# Side-chain swaps in a minibinder for a stress-response A/B barrel protein

Our target is a stress-response A/B barrel domain-containing protein from Bacteroidales.

Target sequence: MKHSDRRNFLNQTAALGAIAAAPVLTSCRSKGKGNDISGKFMHHVFFWLKQPDDEKVKRDFREALIKLASVETVRFRHIGTPAATNREIIDTTYTFSLLVVFDDENGHDVYQTHPIHDEFREKYANWWTRVLIYDTK

Starting binder: DAEAARLAERIIERLRELAAEELSAGQRRLAERIIRRNFEDLRYDFYRLARAGGPELRRVVERIARLFVRAVAEGDPVAENPAWLFV

Here is the predicted structure of the unmutated complex.
């Protein structure tokens, strides 16, 4: 950073043709960049697979979720399995959790109508017995 | 949006049309029970899908109906929870 921030401003543009390099971890307009996703649209899906103990099925399904989460309007993504927490109120019965986060409802709408999503439904809908969805904003 | 609401209703109509065309009488009765029980729970989801849908909208309706009818015909328990449409 600084060493100085100002040295970066002046030398940075001169070297920028070359540098672009100071990985600017900060910018003056870092809007919504911290650990807070307030105002985003969160789409959280839990899947119960028909074969939840089959390692090949789980590996293939996880790869399918990765592709599904690659839709261009997805800003943040997390694909998970039940954590090793064990209280009665914690539901650990699902196989996978998919969390995808969009800037707004429009990003979610693009995801829902995207060809990648259509292909996911077509190919994998018969791999699960149940899904549960929470959408929050 | 009146257009999105009309299309959500079209989904219901298409599910019934395709079920009549492709399912046995017993399967049609099961499909009808699922449609009645679960459509109120999914009305907002269908409305939102219809809002998003542009030129792809009619294809989405048809695809939804075919996936549902296939699940009923195969005895797939996923038919009982049509939330899979919106994963």
């Amino acid at each position: 950073m600084k060493h100085s921030d100002r040295r970066n401003f002046l030398n940075q543009t001169a070297a920028l043709g070359a540098i672009a390099a100071a990985p600017v971890l900060t910018s003056c307009r870092s809007k919504g960049k911290g650990n807070d996703i307030s105002g985003k649209f969160m789409h959280h899906v839990f899947f119960w697979l028909k074969q939840p103990d089959d390692e090949k099925v789980k590996r293939d399904f996880r790869e399918a979720l990765i592709k599904l989460a690659s839709v261009e309007t997805v800003r943040f993504r997390h694909i998970g399995t039940p954590a090793a927490t064990n209280r009665e109120i914690i539901d650990t019965t699902y196989t996978f959790s998919l969390l995808v986060v969009f800037d707004d409802e429009n990003g979610h709408d693009v995801y829902q109508t995207h060809p990648i999503h259509d292909e996911f439904r077509e190919k994998y809908a018969n791999w699960w017995t149940r899904v549960l969805i929470y959408d929050t904003k | 949006d009146a257009e999105a609401a009309r299309l959500a209703e079209r989904i219901i109509e298409r599910l019934r049309e395709l079920a009549a065309e492709e399912l046995s009488a017993g399967q049609r009765r099961l499909a009808e029970r699922i449609i009645r029980r679960n459509f109120e729970d999914l009305r907002y989801d269908f409305y939102r899908l219809a809002r998003a849908g542009g030129p792809e909208l009619r294809r989405v309706v048809e695809r939804i109906a075919r996936l549902f009818v296939r699940a009923v015909a195969e005895g797939d328990p996923v038919a009982e929870n049509p939330a899979w449409l919106f994963v």

Every structure here is modeled, and every verdict on binding is a prediction drawn from scoring that model, with nothing measured.

## L85→M

We begin in the binder's C-terminal loop, where L85 hydrogen-bonds through its backbone to target R121. With methionine there, predicted affinity is essentially unchanged. The bond survives, as we might expect of a main-chain contact. A few contacts appear elsewhere without a net benefit, and the starting design remains the incumbent, our best so far.

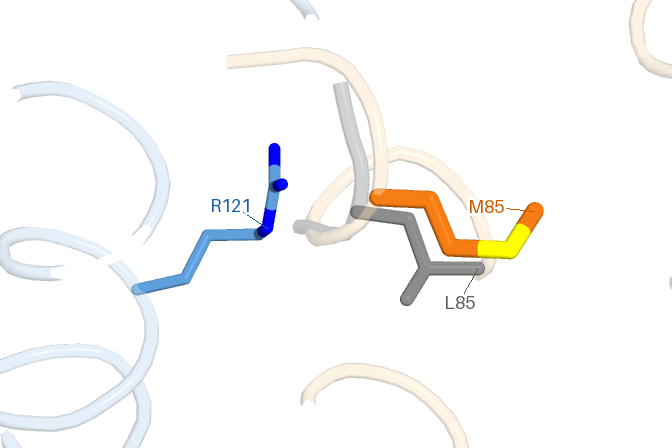
L85→M beside target R121, with the old side chain in gray, the new one in orange and target residues in blue. Dashes in these pictures mark polar contacts in a single prediction; only those that persist from model to model count as bonds in the text.

## L67→E/R70→Y/L85→V/F86→Y

On the binder's third helix, L67 packs against target R121 and E122, while R70 only grazes E122. In the loop, L85 makes its backbone bond to R121, and F86 makes its own to target H43 and Q112.

This variant is a poorer predicted binder, and we set it aside. The model cannot place it reliably. A glutamate at 67 might be repelled by E122, but we cannot separate that from the other swaps.

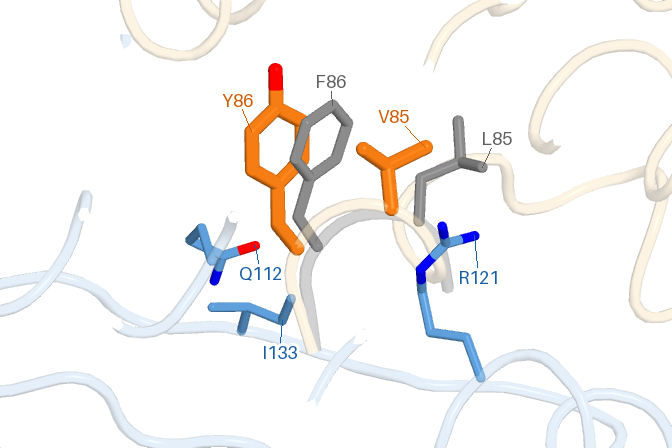
F86→Y and L85→V with target Q112, R121 and I133.

## F39→R

F39, on the binder's second helix, has no lasting contact with the target. Put arginine there, and predicted affinity increases sharply. This is our new incumbent.

R39 has no lasting contact either. The gains are on the third helix: binder E56 packs against target P115, and binder R59 and R63 form salt bridges with target D118 and E122, respectively. Perhaps the helices settle differently, or extra positive charge suits this acidic surface. Either way, the effect looks indirect.

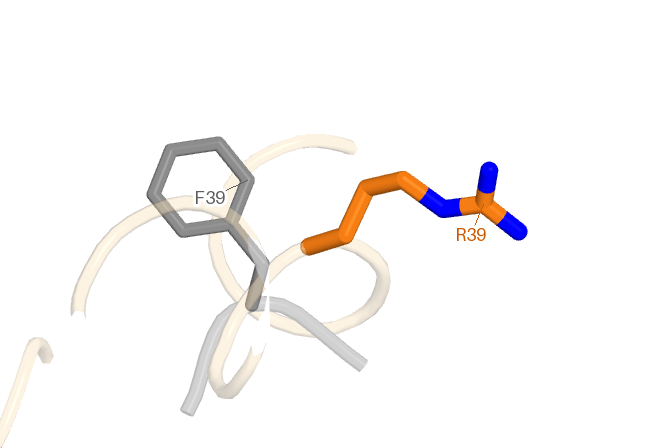
F39→R, with no target residue near enough to draw.

## D76→E

In the binder's loop, D76 forms a salt bridge with target K50. Glutamate offers the same charge with a longer reach. The variant is inferior by the score, so aspartate stays.

The bridge persists, but binder E56 leaves target P115, and binder W84 loses a hydrogen bond to the backbone of target A125. The extra length may nudge the loop out of position.

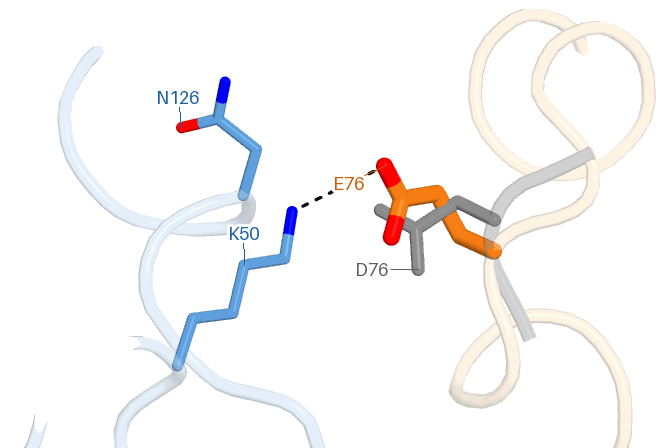
D76→E with target K50 and N126.

## E80→Q

Next, binder E80, a loop residue with no steady partner on the target, gives up its charge. The score hardly moves. Glutamine finds no partner either, suggesting that this charge matters little, and we keep the incumbent.

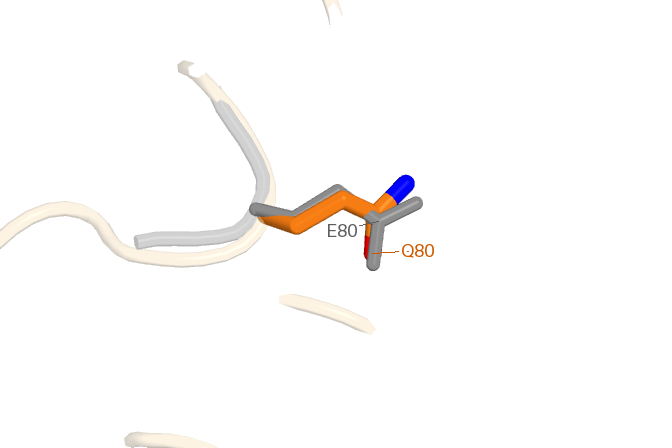
E80→Q, with no target residue within drawing range.

## R51→Y/A52→K/V78→H/V87→Y

On the binder's second helix, R51 pairs with target E105 and D109, and A52 rests against D109. Loop residue V78 brushes target W128 and T129. The terminal V87 sits in a hydrophobic pocket of target V45, F47, F120, W128 and V131, its backbone bonded to H43 and Y111.

Predicted affinity decreases steeply, and the variant is dropped. It has no trustworthy pose. Removing salt bridges and crowding the pocket are both plausible causes, though neither is isolated here.

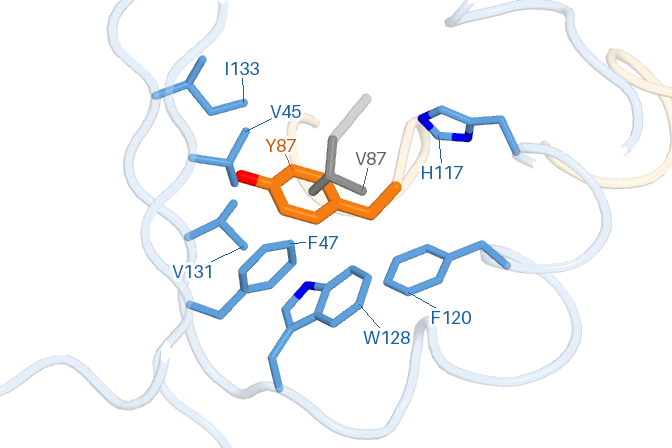
V87→Y, laid onto the incumbent's pose, among target V45, F47, H117, F120, W128, V131 and I133.

## L49→Y/L85→Y/F86→H/V87→M

Binder L49, on the second helix, packs against target Q112. In the tail, L85 bonds to target R121, F86 both touches and bonds to Q112, and V87 occupies the pocket.

We get a much poorer predicted binder, and the incumbent stands. With no dependable placement to inspect, we can only suspect that rebuilding the tail disturbs its fit.

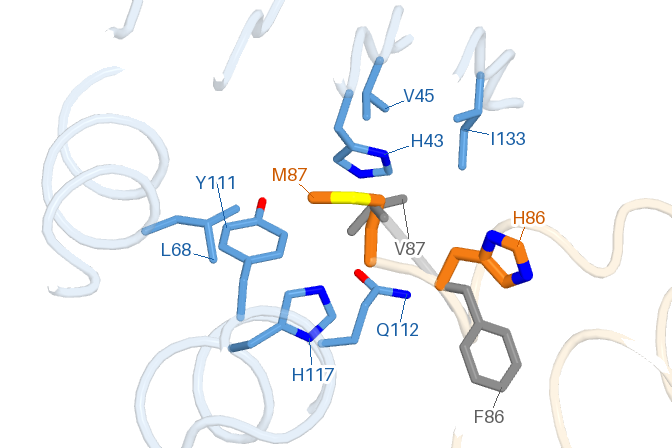
V87→M and F86→H with target H43, V45, L68, Y111, Q112, H117 and I133.

## L67→M

Binder L67 lies against target R121, and methionine keeps the position hydrophobic. By the score, the variant is far inferior, so we retain leucine.

M67 still touches R121, while binder W84 loses its bond to the backbone of target A125. Leucine's branched shape may help support the loop, but the contacts hardly explain so large a drop.

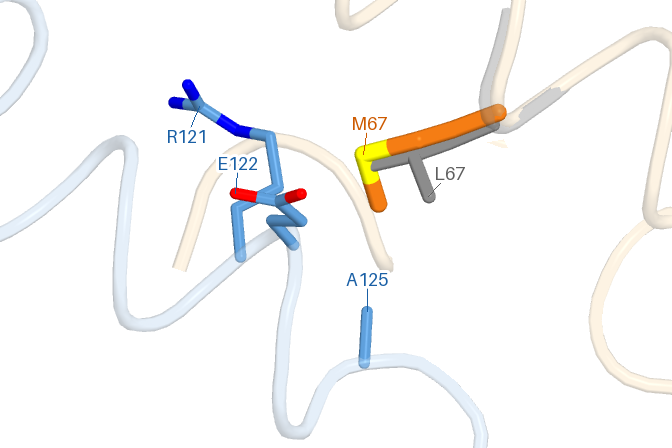
L67→M with target R121, E122 and A125.

## V87→M

Now we change only the binder's terminal valine, the residue in the hydrophobic pocket. Predicted affinity decreases, and V87 stays.

Methionine keeps target F47, F120 and W128 and reaches H117 and R121. But it gives up V45, V131 and the backbone bond to Y111. The longer chain apparently sits differently in a pocket better matched to a compact, branched residue.

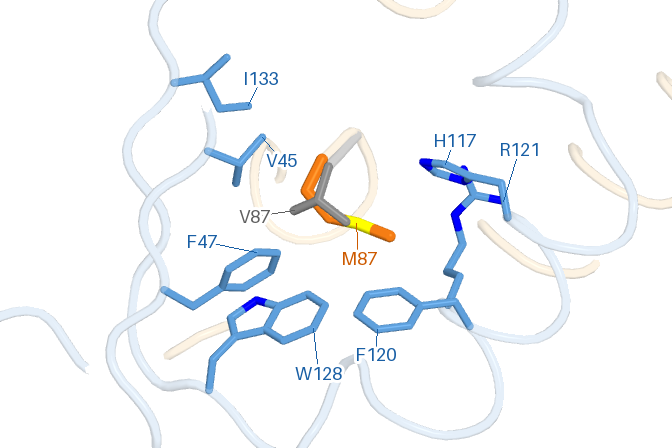
V87→M among target V45, F47, H117, F120, R121, W128 and I133.

## E56→N

E56, on the binder's third helix, packs against target P115. Asparagine is shorter and neutral. This variant is a better predicted binder and becomes the incumbent.

N56 keeps the proline contact, and binder W84 actually stops packing against target A125, so the contacts don't account for the gain. Removing a negative charge from a helix facing target D118 and E122 may ease repulsion.

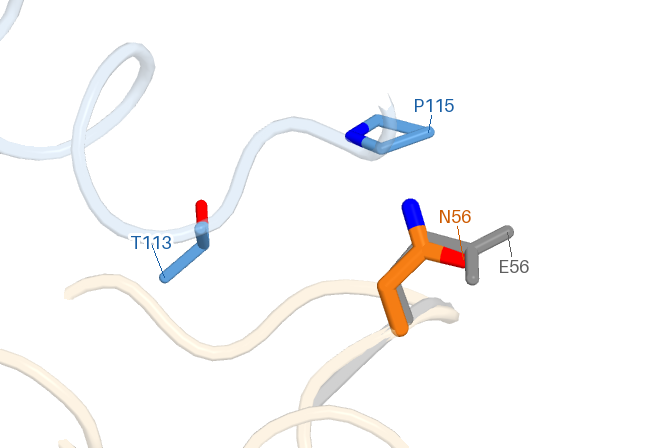
E56→N with target T113 and P115.

## L49→M/A65→L/A73→R/E80→Q

Of these binder residues, only L49 has steady target contacts, against Q112 and T113. A65 and A73 belong to the third helix, and E80 to the loop. The variant is superior by the score, and all four swaps carry forward.

M49 keeps only T113, the other three still lack steady contacts, and binder F86 stops packing against Q112. Meanwhile, binder W84 regains target A125 and adds a backbone bond to target W128. A better-seated loop could explain the gain. E80→Q made little difference alone on an earlier incumbent, and no single swap can claim the credit.

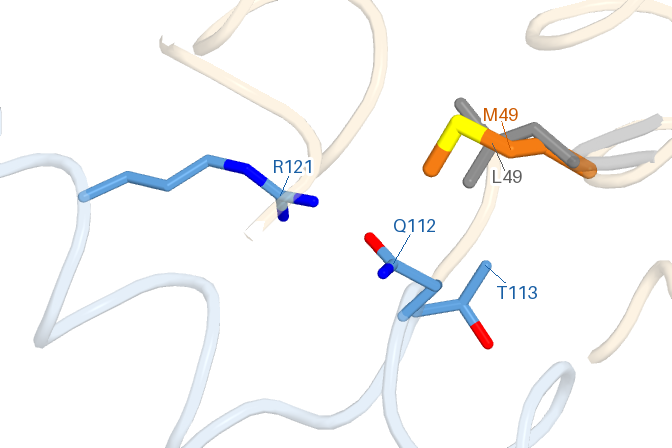
L49→M with target Q112, T113 and R121.

## R48→Y

R48, on the binder's second helix, packs against target E105, forms salt bridges with E105 and D109, and hydrogen-bonds to H108. With tyrosine, we have a far poorer predicted binder, so arginine remains.

Y48 preserves only the packing against E105. Binder N56 and V60 also lose target P115 and T113, respectively. A neutral ring probably cannot replace the charge pairing that holds this end of the interface.

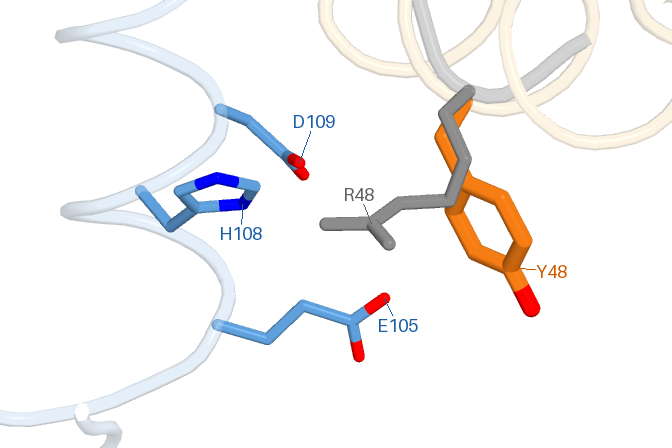
R48→Y with target E105, H108 and D109.

## I64→D/L67→V/W84→L/L85→M

Binder I64 and L67 both pack against target R121 from the third helix, and L85 bonds to it from the loop. Binder W84 packs against, and hydrogen-bonds with, target A125 and W128.

Predicted affinity decreases greatly, and we discard the variant. The model finds no convincing pose. Since L85→M was tolerated earlier, suspicion falls on the other swaps, which shrink hydrophobic side chains or add charge among them.

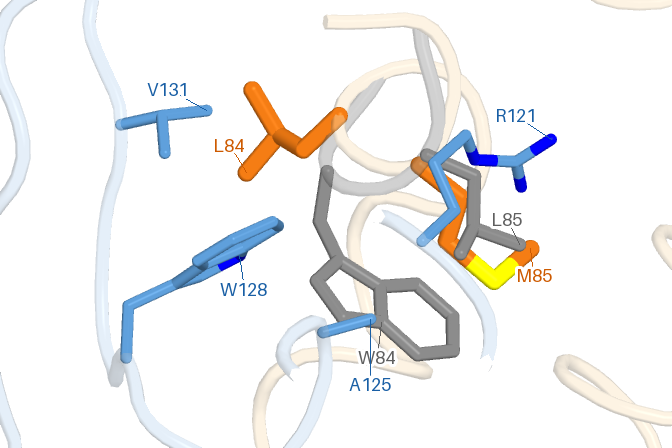
W84→L and L85→M with target R121, A125, W128 and V131.

## I64→K

Here binder I64, which leans on target R121, alone becomes lysine. The result is far inferior by the score and is not kept. Its placement is too uncertain to read contacts from. Lysine may be repelled by the arginine, and it also gives up isoleucine's nonpolar shape.

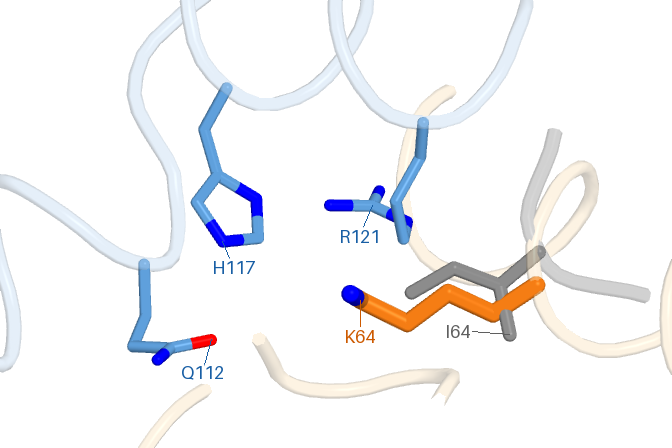
I64→K with target Q112, H117 and R121.

## R48→P/R63→S/R70→K/L85→Y

Binder R48 grips target E105, H108 and D109, while binder R63 forms salt bridges with target D118 and E122. R70 has no steady contact, and L85 has its backbone bond to target R121.

This is a much poorer predicted binder, leaving the incumbent in place. The pose shifts: P48 and K70 hold no steady contact, S63 only skims R121 and E122, and Y85 trades the backbone bond for packing against R121 and A125. Binder W84 reaches target R130 and V131, but binder M49, R51 and A52 lose their contacts. Lost salt bridges and a helix-disrupting proline are likely contributors.

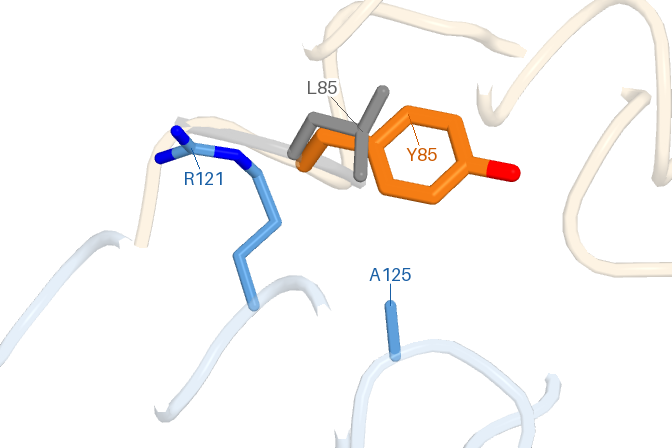
L85→Y with target R121 and A125.

## I64→L

This swap keeps the size and hydrophobicity of binder I64, packed against target R121, and moves only its branch point. Predicted affinity decreases sharply, so isoleucine stays.

L64 still touches R121. Binder W84 loses its packing against target A125, but that also happened with E56→N, so the contacts leave this drop unexplained. Taken with the lysine variant, it suggests that isoleucine's exact shape matters.

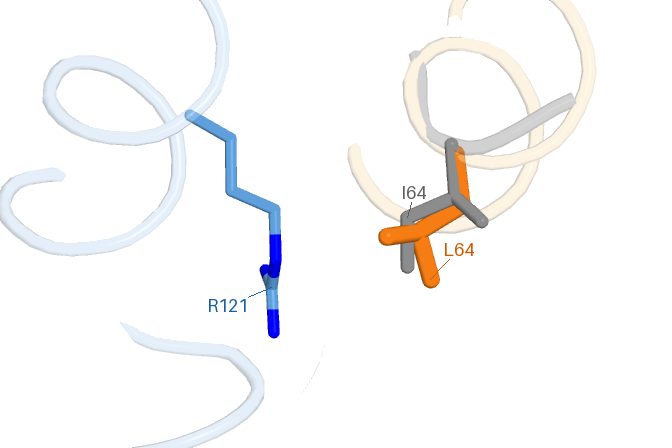
I64→L beside target R121.

## The best design and what the target wants

Our best design carries F39→R/L49→M/E56→N/A65→L/A73→R/E80→Q. It is a far better predicted binder than the start, with a confidently modeled interface.

Final binder: DAEAARLAERIIERLRELAAEELSAGQRRLAERIIRRNREDLRYDFYRMARAGGPNLRRVVERILRLFVRAVREGDPVAQNPAWLFV

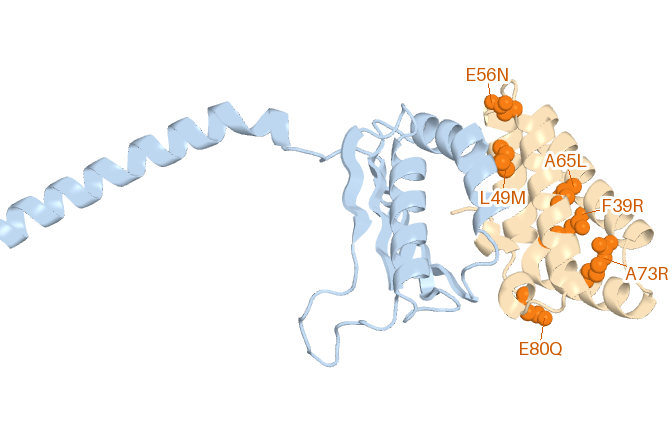
The whole final complex, with the target in pale blue, the binder in pale orange and side chains that differ from the start as orange spheres.

The predictions favor positive charge facing the target's acidic helices. Binder R48 engages target E105 and D109, supported by R51 at D109, while binder R59 and R63 meet target D118 and, for R63, E122. Arginine is also favored over phenylalanine at binder position 39, and neutral asparagine over glutamate at 56.

Against target R121, they favor specific branched hydrophobic residues, binder I64 and L67. In the loop, the best model has a short acid, D76, paired with target K50, and W84 against target A125 and W128. The backbone of binder residues 85 to 87 supplies hydrogen bonds, and compact V87 fills the pocket of target V45, F47, F120, W128 and V131.

By these predictions, we should avoid losing the charge at binder position 48, lengthening the side chains at 76 or 87, and assuming that a similar hydrophobic residue will do at 64 or 67.